The target was S-adenosylmethionine decarboxylase from Cyanophyceae.

Target sequence: MNIYQCNLSKVRSRDRIVTFLNRLCSEILDMKMYGEPLLERFGQNRPINTGYTIVQLVETSSIVAHFSELNNSVYLEIFSCKPYDPNIVSDFCCNYFEAETVEQYFLERK

Starting nanobody binder, numbered sequentially like the target: DVQLQESGGGLVQAGGSLRLSCAASGSTLTDYSVGWWRQAPGKEREFVARISRKGEIYLADSVKGRFTISIDSAENTLALQMNRLKPEDTAVYYCFAIDDRAYWGQGTQVTVSS

Here is the predicted structure of the unmutated complex.
Amino acid sequence: MNIYQCNLSKVRSRDRIVTFLNRLCSEILDMKMYGEPLLERFGQNRPINTGYTIVQLVETSSIVAHFSELNNSVYLEIFSCKPYDPNIVSDFCCNYFEAETVEQYFLERK
Amino acid sequence: DVQLQESGGGLVQAGGSLRLSCAASGSTLTDYSVGWWRQAPGKEREFVARISRKGEIYLADSVKGRFTISIDSAENTLALQMNRLKPEDTAVYYCFAIDDRAYWGQGTQVTVSS
């Protein structure tokens, strides 16, 4: 899932990213987070790559996201063995980041 | 914040129809992505139907052709028309609204007897 034209104040804020992750897991996906997220800000020497990266384990699954501060973009991957509705996730992400467009890619695995 | 209250659940025979209603207060439903989930005893909750903020309608494959979702903007209510009901449709039905977080109603029981 690629999320474009986001509100930069949310994309570059550690606290707003943690809030996003908590709401995504608990309110949208109904998936229990396992442990603390790995969350680091990278790319100090290359502005195109500047932003946070998160990796969060959830029971049976993982969530990975990259936050591009230069592009006001979020690149989100949800790898889940539990079913979820990608359209609801897209609506939530679009609303949370106040984004104008979302590109969604969904692959069902059996 | 939006508060959601479901109504219209009950007992119906297989092949019958029910219309669920979700009254919203505190905010306007058209500002949200709105819809219905259901949960049968001992099962995970299941997506049923949704209307996006742009008015696009999404239905689960299991209910396509049988269920219709709509918003009454004047009454600020969300409706789910359920036709040709099957015992498998037995569940508690929850209204939801989603913006930068999710809001839920308390649920209404739908029971379909064979």

All structures and outcomes were computed, so each effect is a prediction rather than an assay result.

## Round 1: F96R

In the starting design, the first reference, binder F96 in CDR3 lay against target I88. The F96R variant showed poorer predicted binding and was not kept. It could not be placed reliably on the target, possibly because a charged guanidinium group is a poor partner for a nonpolar isoleucine.

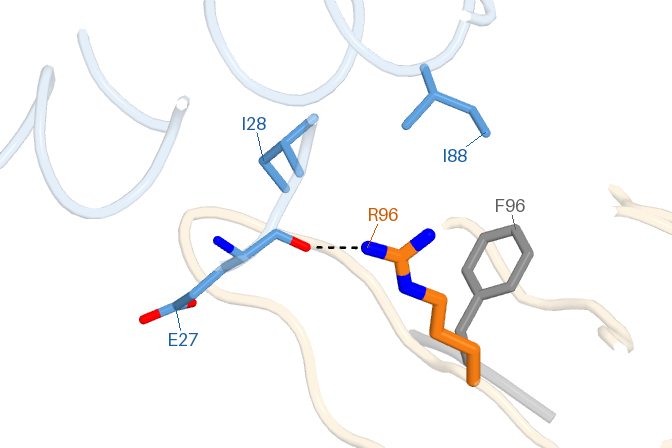
F96R near target E27, I28 and I88, with the old side chain in gray, the new one in orange and target residues in blue. Only one of the repeated predictions is pictured each time, with dashes for its possible hydrogen bonds; the text follows the consensus of the predictions, so the two can differ.

## Round 2: R53Y+I98Y

Binder R53 in CDR2 hydrogen-bonded to target N95. Binder I98 in CDR3 touched target I28 and F92, and made a backbone hydrogen bond to N95. R53Y+I98Y destabilized the modelled complex and was dropped. No dependable binding arrangement emerged. Tyrosine may have been too bulky at 98, but the two effects could not be separated.

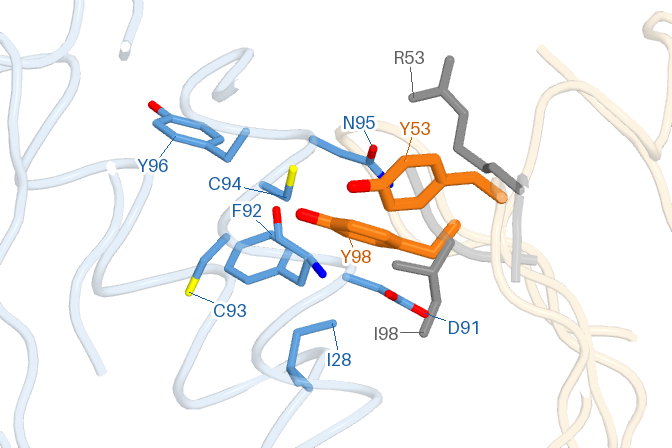
R53Y+I98Y laid onto the earlier design's pose, with target I28, D91, F92, N95 and Y96.

## Round 3: S52N+D99L

Binder S52 in CDR2 only grazed target D91, while D99 in CDR3 made a backbone hydrogen bond to target N95. For predicted binding, S52N+D99L was beneficial, and the variant became the reference. N52 remained marginal to the interface. L99 rested against N95, and the backbone bonds from binder positions 98 and 99 disappeared. Leucine may have covered this helical surface better than aspartate, although neither substitution was tested alone.

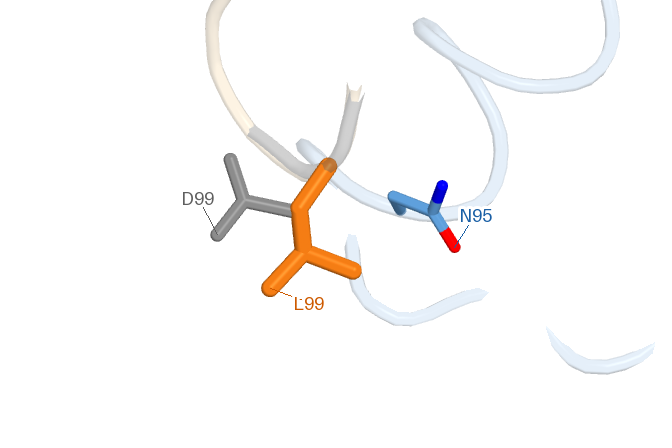
D99L beside target N95.

## Round 4: A102L

Binder A102 in CDR3 touched target E27 and hydrogen-bonded to it through the backbone. The A102L change increased predicted affinity and was carried forward. L102 kept both interactions, and target N95 gained hydrogen bonds from binder S33 and the I98 backbone, plus contact with R53. Binder R50, I98 and D100 lost contact with target N87, I28 and Y96, respectively. The larger side chain may have seated the binder more favorably around N95.

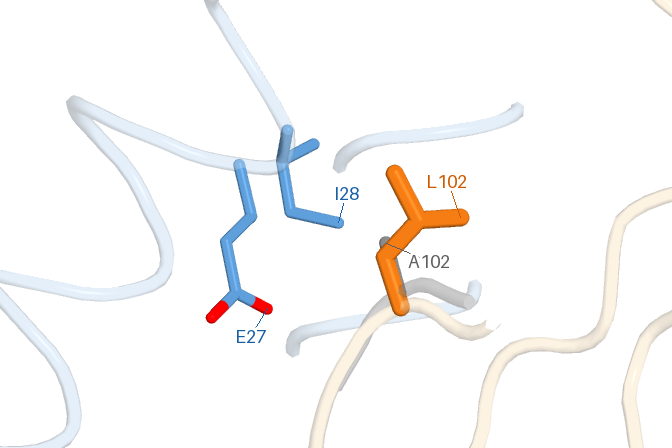
A102L beside target E27 and I28.

## Round 5: S33P

Binder S33 in CDR1 touched target D91 and hydrogen-bonded to target N95. The S33P variant showed much poorer predicted binding and was set aside. P33 still touched D91 but lost the hydrogen bond. Binder R53 and L99 also lost their close fit against N95, while D100 regained target Y96. Proline has no hydroxyl and restricts the backbone, and both properties probably mattered.

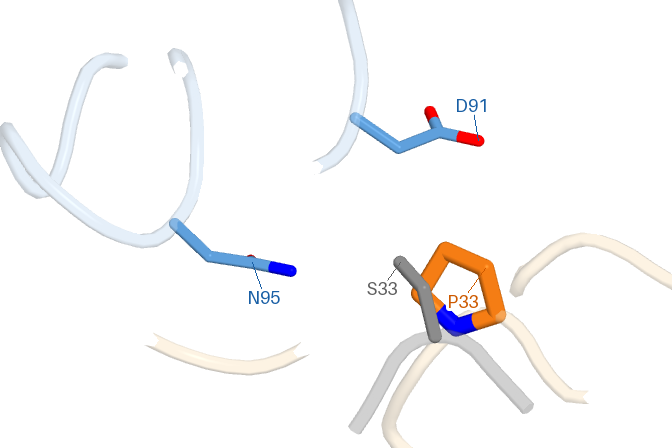
S33P beside target D91 and N95.

## Round 6: S33T

S33T replaced the same binder serine, which bridged target D91 and N95. It destabilized the predicted complex, so serine stayed. T33 touched D91 but, like proline, made no hydrogen bond to N95. Its extra methyl group may have kept the hydroxyl from adopting a suitable orientation.

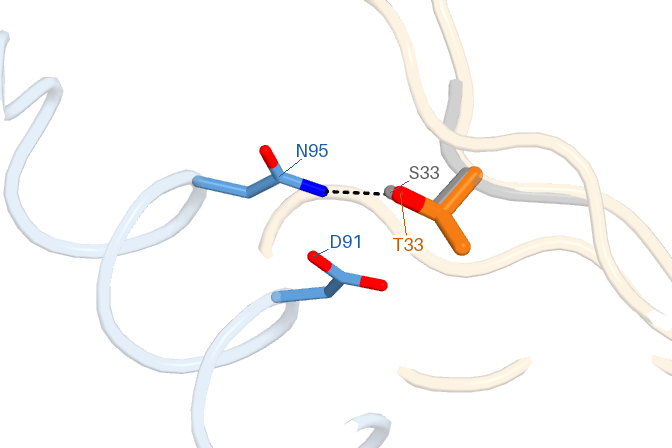
S33T beside target D91 and N95.

## Round 7: R101S

Binder R101 in CDR3 lay against target R23 and E27, forming a salt bridge with E27 despite the nearby positive charge of R23. For predicted binding, R101S was strongly detrimental and was not retained. The variant had no well-defined position on the target. Serine probably lacked both the charge to pair with E27 and the length to cover these helix residues.

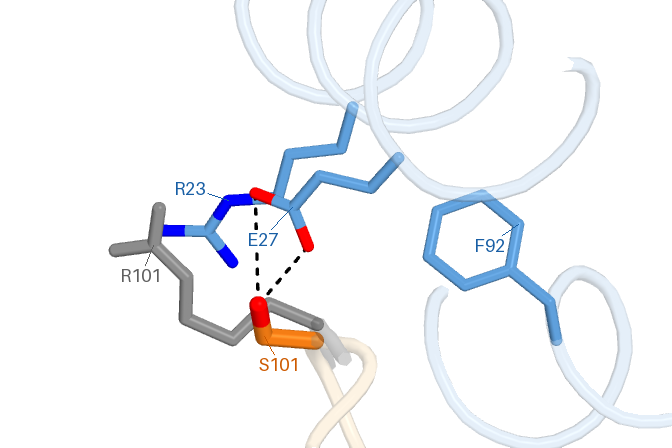
R101S with target R23, E27 and F92.

## Round 8: I98L

In the reference, binder I98 touched target I88 and F92 and made a backbone hydrogen bond to target N95. The I98L change decreased predicted affinity and was discarded. L98 kept both nonpolar contacts but lost the hydrogen bond. Binder S33 lost its interactions with target D91 and N95, and R53 fitted less closely against N95, although D100 regained target Y96. Since the two isomers are similarly hydrophobic, the difference probably lay in shape, with β-branched isoleucine positioning the loop better.

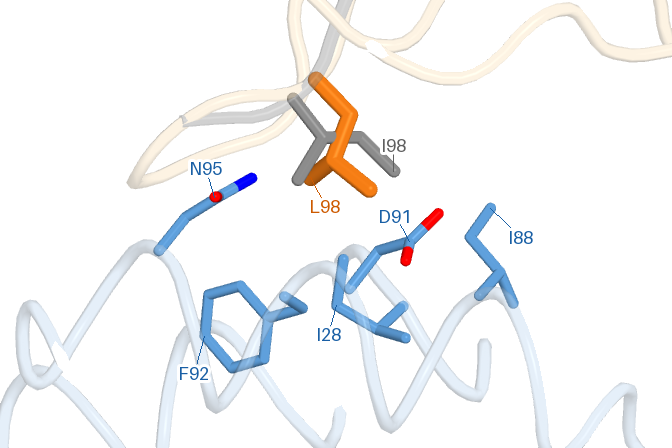
I98L with target I28, I88, D91, F92 and N95.

## Round 9: R53V+L102G

Binder R53 touched and hydrogen-bonded to target N95, while L102 lay against target E27 and bonded to it through the backbone. The R53V+L102G variant showed much poorer predicted binding, and the reference stood. V53 made no consistent target contact, and G102 kept only the backbone bond. Binder S33 switched its hydrogen bond from target N95 to D91, and framework R45 traded a bond to the target E27 backbone for a salt bridge with D30. Shortening both side chains probably removed support at two separate sites, in unknown proportions.

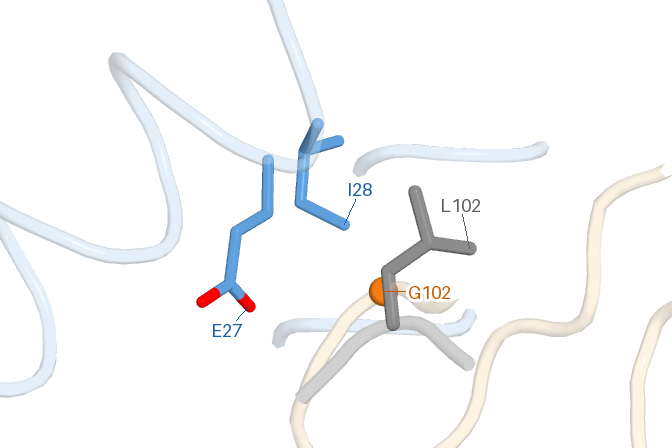
L102G beside target E27 and I28.

## Round 10: R53Y+K54L

Binder R53 engaged target N95, and its CDR2 neighbor K54 hydrogen-bonded to the backbone of target E100. R53Y+K54L destabilized the modelled complex and was not adopted. The binder took a different pose, in which Y53 touched target E40, F42, Q44 and N45 and hydrogen-bonded to the backbone of target R41 and Q44. L54 also touched Q44. Removing two long, charged hydrogen-bond donors may have loosened the original arrangement, and the new contacts apparently did not compensate.

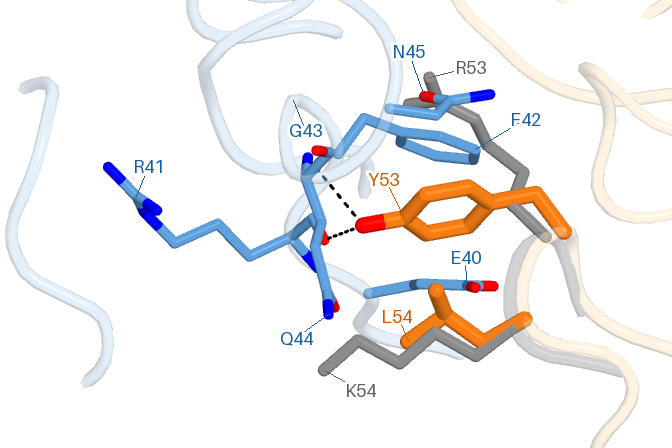
R53Y+K54L with target E40 to N45, the old binder laid onto the new pose.

## Round 11: R101I

R101I replaced the binder arginine that lay across target R23 and E27 and paired with the latter. For predicted binding, it was strongly detrimental, and arginine was retained. As with serine, no reliable placement was found. Nonpolar bulk therefore seemed unable to replace a long side chain carrying a positive charge to E27.

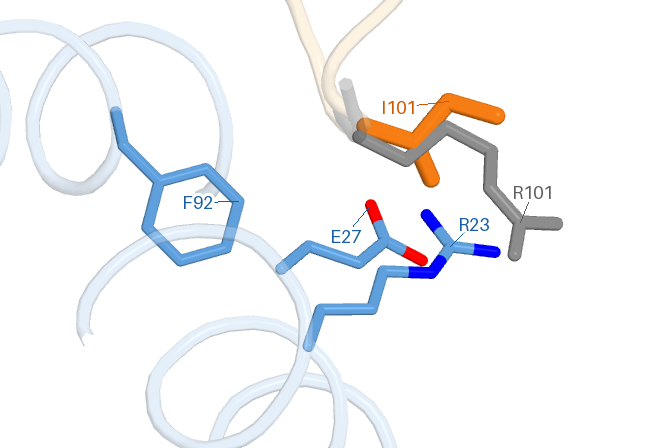
R101I with target R23, E27 and F92.

## Round 12: K54T

Binder K54 hydrogen-bonded to the backbone of target E100, a strand residue. The K54T change greatly decreased predicted affinity and was dropped. T54 had no lasting target contact, binder S33 lost target D91 and N95, and R53 lost its close fit against N95. Gains elsewhere, including a salt bridge from binder E44 to target K82, did not offset this. Threonine was probably too short to reach the strand and hold this side of the binder in place.

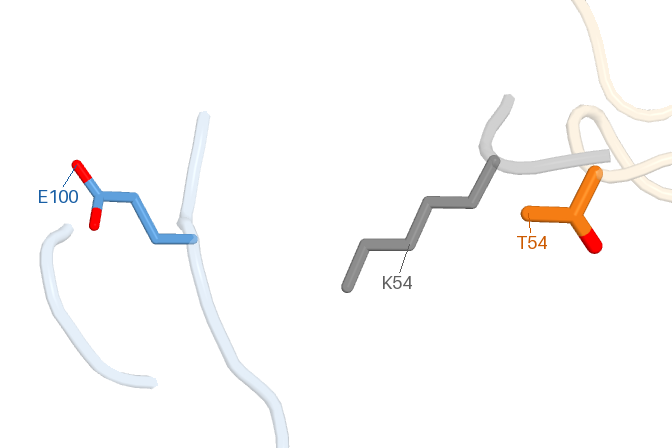
K54T with target E100.

## Round 13: I98P

Binder I98 combined contact with target I88 and F92 with a backbone bond to target N95. The I98P variant showed much poorer predicted binding and was not kept. Its position on the target was uncertain. Proline lacks a backbone NH and has a compact, rigid ring, so it may have disturbed both the loop geometry and the nonpolar fit.

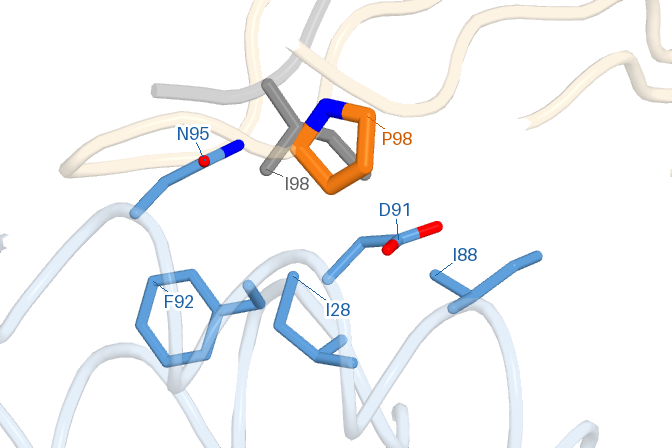
I98P with target I28, I88, D91, F92 and N95.

## Round 14: Y58N

Binder Y58 in CDR2 rested against target N87. Y58N stabilized the predicted complex, and the variant became the reference. N58 still touched N87, while binder R50 lost contact with target I88. A smaller polar residue may suit the neighboring asparagine, but the contacts did not explain the gain.

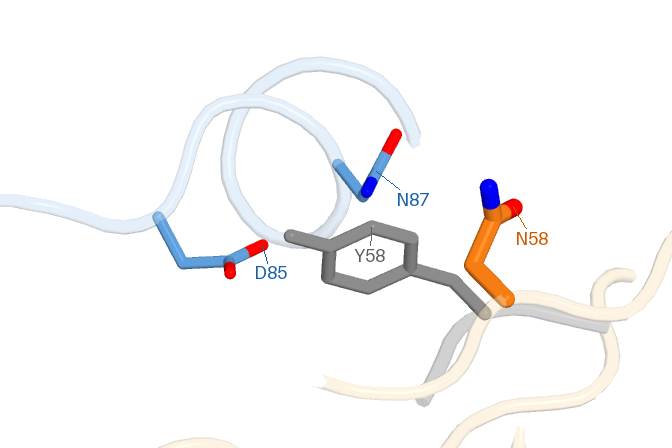
Y58N with target D85 and N87.

## Round 15: I98D+L99G

Binder I98 touched target I88 and F92 and bonded to N95, against which binder L99 also lay. For predicted binding, I98D+L99G was strongly detrimental and was discarded. The variant could not be positioned with confidence. Aspartate would bring a negative charge to a nonpolar patch near target D91, while glycine would remove a side chain and loosen the loop. Either could have contributed.

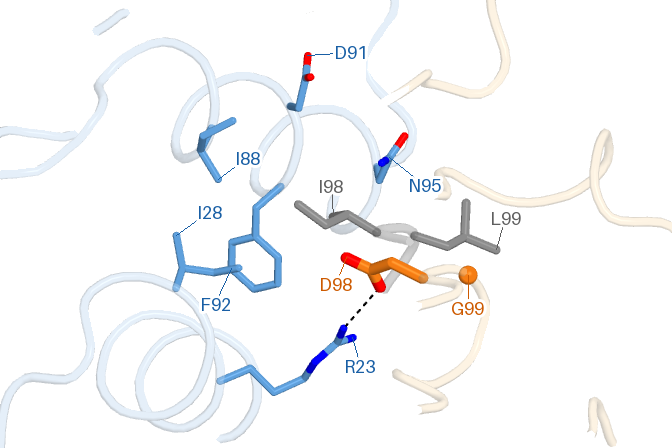
I98D+L99G with target R23, I28, I88, D91, F92 and N95.

## Round 16: R50S

Binder R50 in CDR2 formed a salt bridge with target D91. The R50S change decreased predicted affinity and was not retained. S50 only brushed target I88. Loss of the charge pair was the likely cause, since serine is short and neutral.

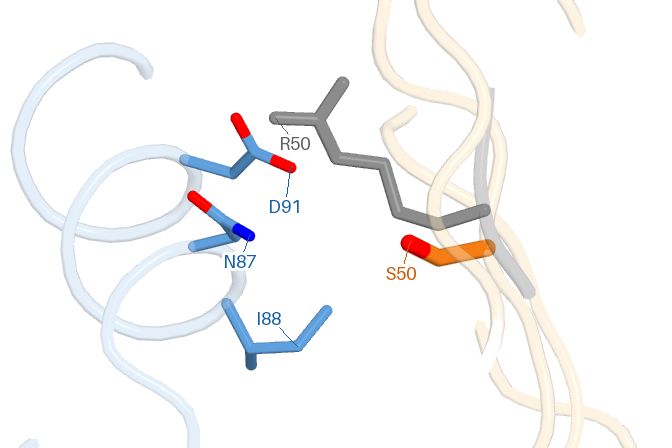
R50S with target N87, I88 and D91.

## Final design

The best design carried S52N+Y58N+D99L+A102L. Its predicted binding was far better than that of the starting design, and its interface was modelled with moderate confidence.

Final sequence: DVQLQESGGGLVQAGGSLRLSCAASGSTLTDYSVGWWRQAPGKEREFVARINRKGEINLADSVKGRFTISIDSAENTLALQMNRLKPEDTAVYYCFAILDRLYWGQGTQVTVSS

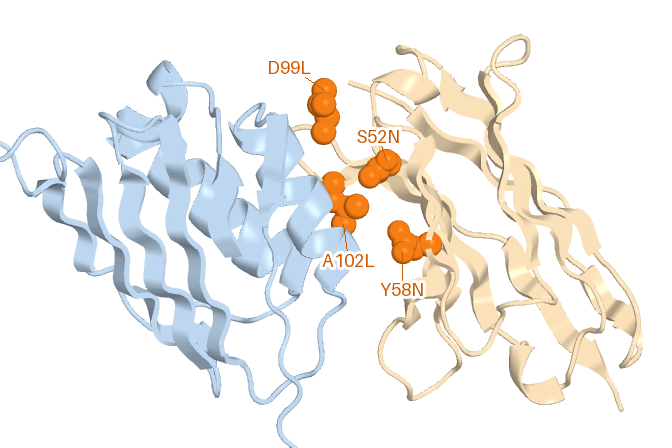
The final complex, with the target in pale blue, the binder in pale orange and side chains differing from the start as orange spheres.

## What the predictions favored

The interface centered on two helical stretches of the target, one bearing R23 and E27 and the other running from N87 to Y96. The predictions favored long, positive binder side chains at three points: R101 paired with target E27, R50 paired with target D91, and K54 reaching the target E100 backbone. Binder D100 paired with target R23 but was never varied.

The nonpolar patch at target I88 and F92 favored binder F96 and I98, and even leucine fell short at 98. Around target N95, the predictions favored a small hydrogen-bonding serine at binder position 33. Binder R53 and L99 also lined this site, although both were varied only in paired substitutions. Leucine was preferred to alanine at binder position 102, against target E27, and asparagine to tyrosine at 58, against target N87.

The predictions disfavored shorter, neutral replacements at binder positions 50, 54 and 101, charged residues facing the nonpolar patch, and proline at 33 or 98. They also argued against treating similar residues as interchangeable near target N95, where both S33T and I98L cost hydrogen bonds.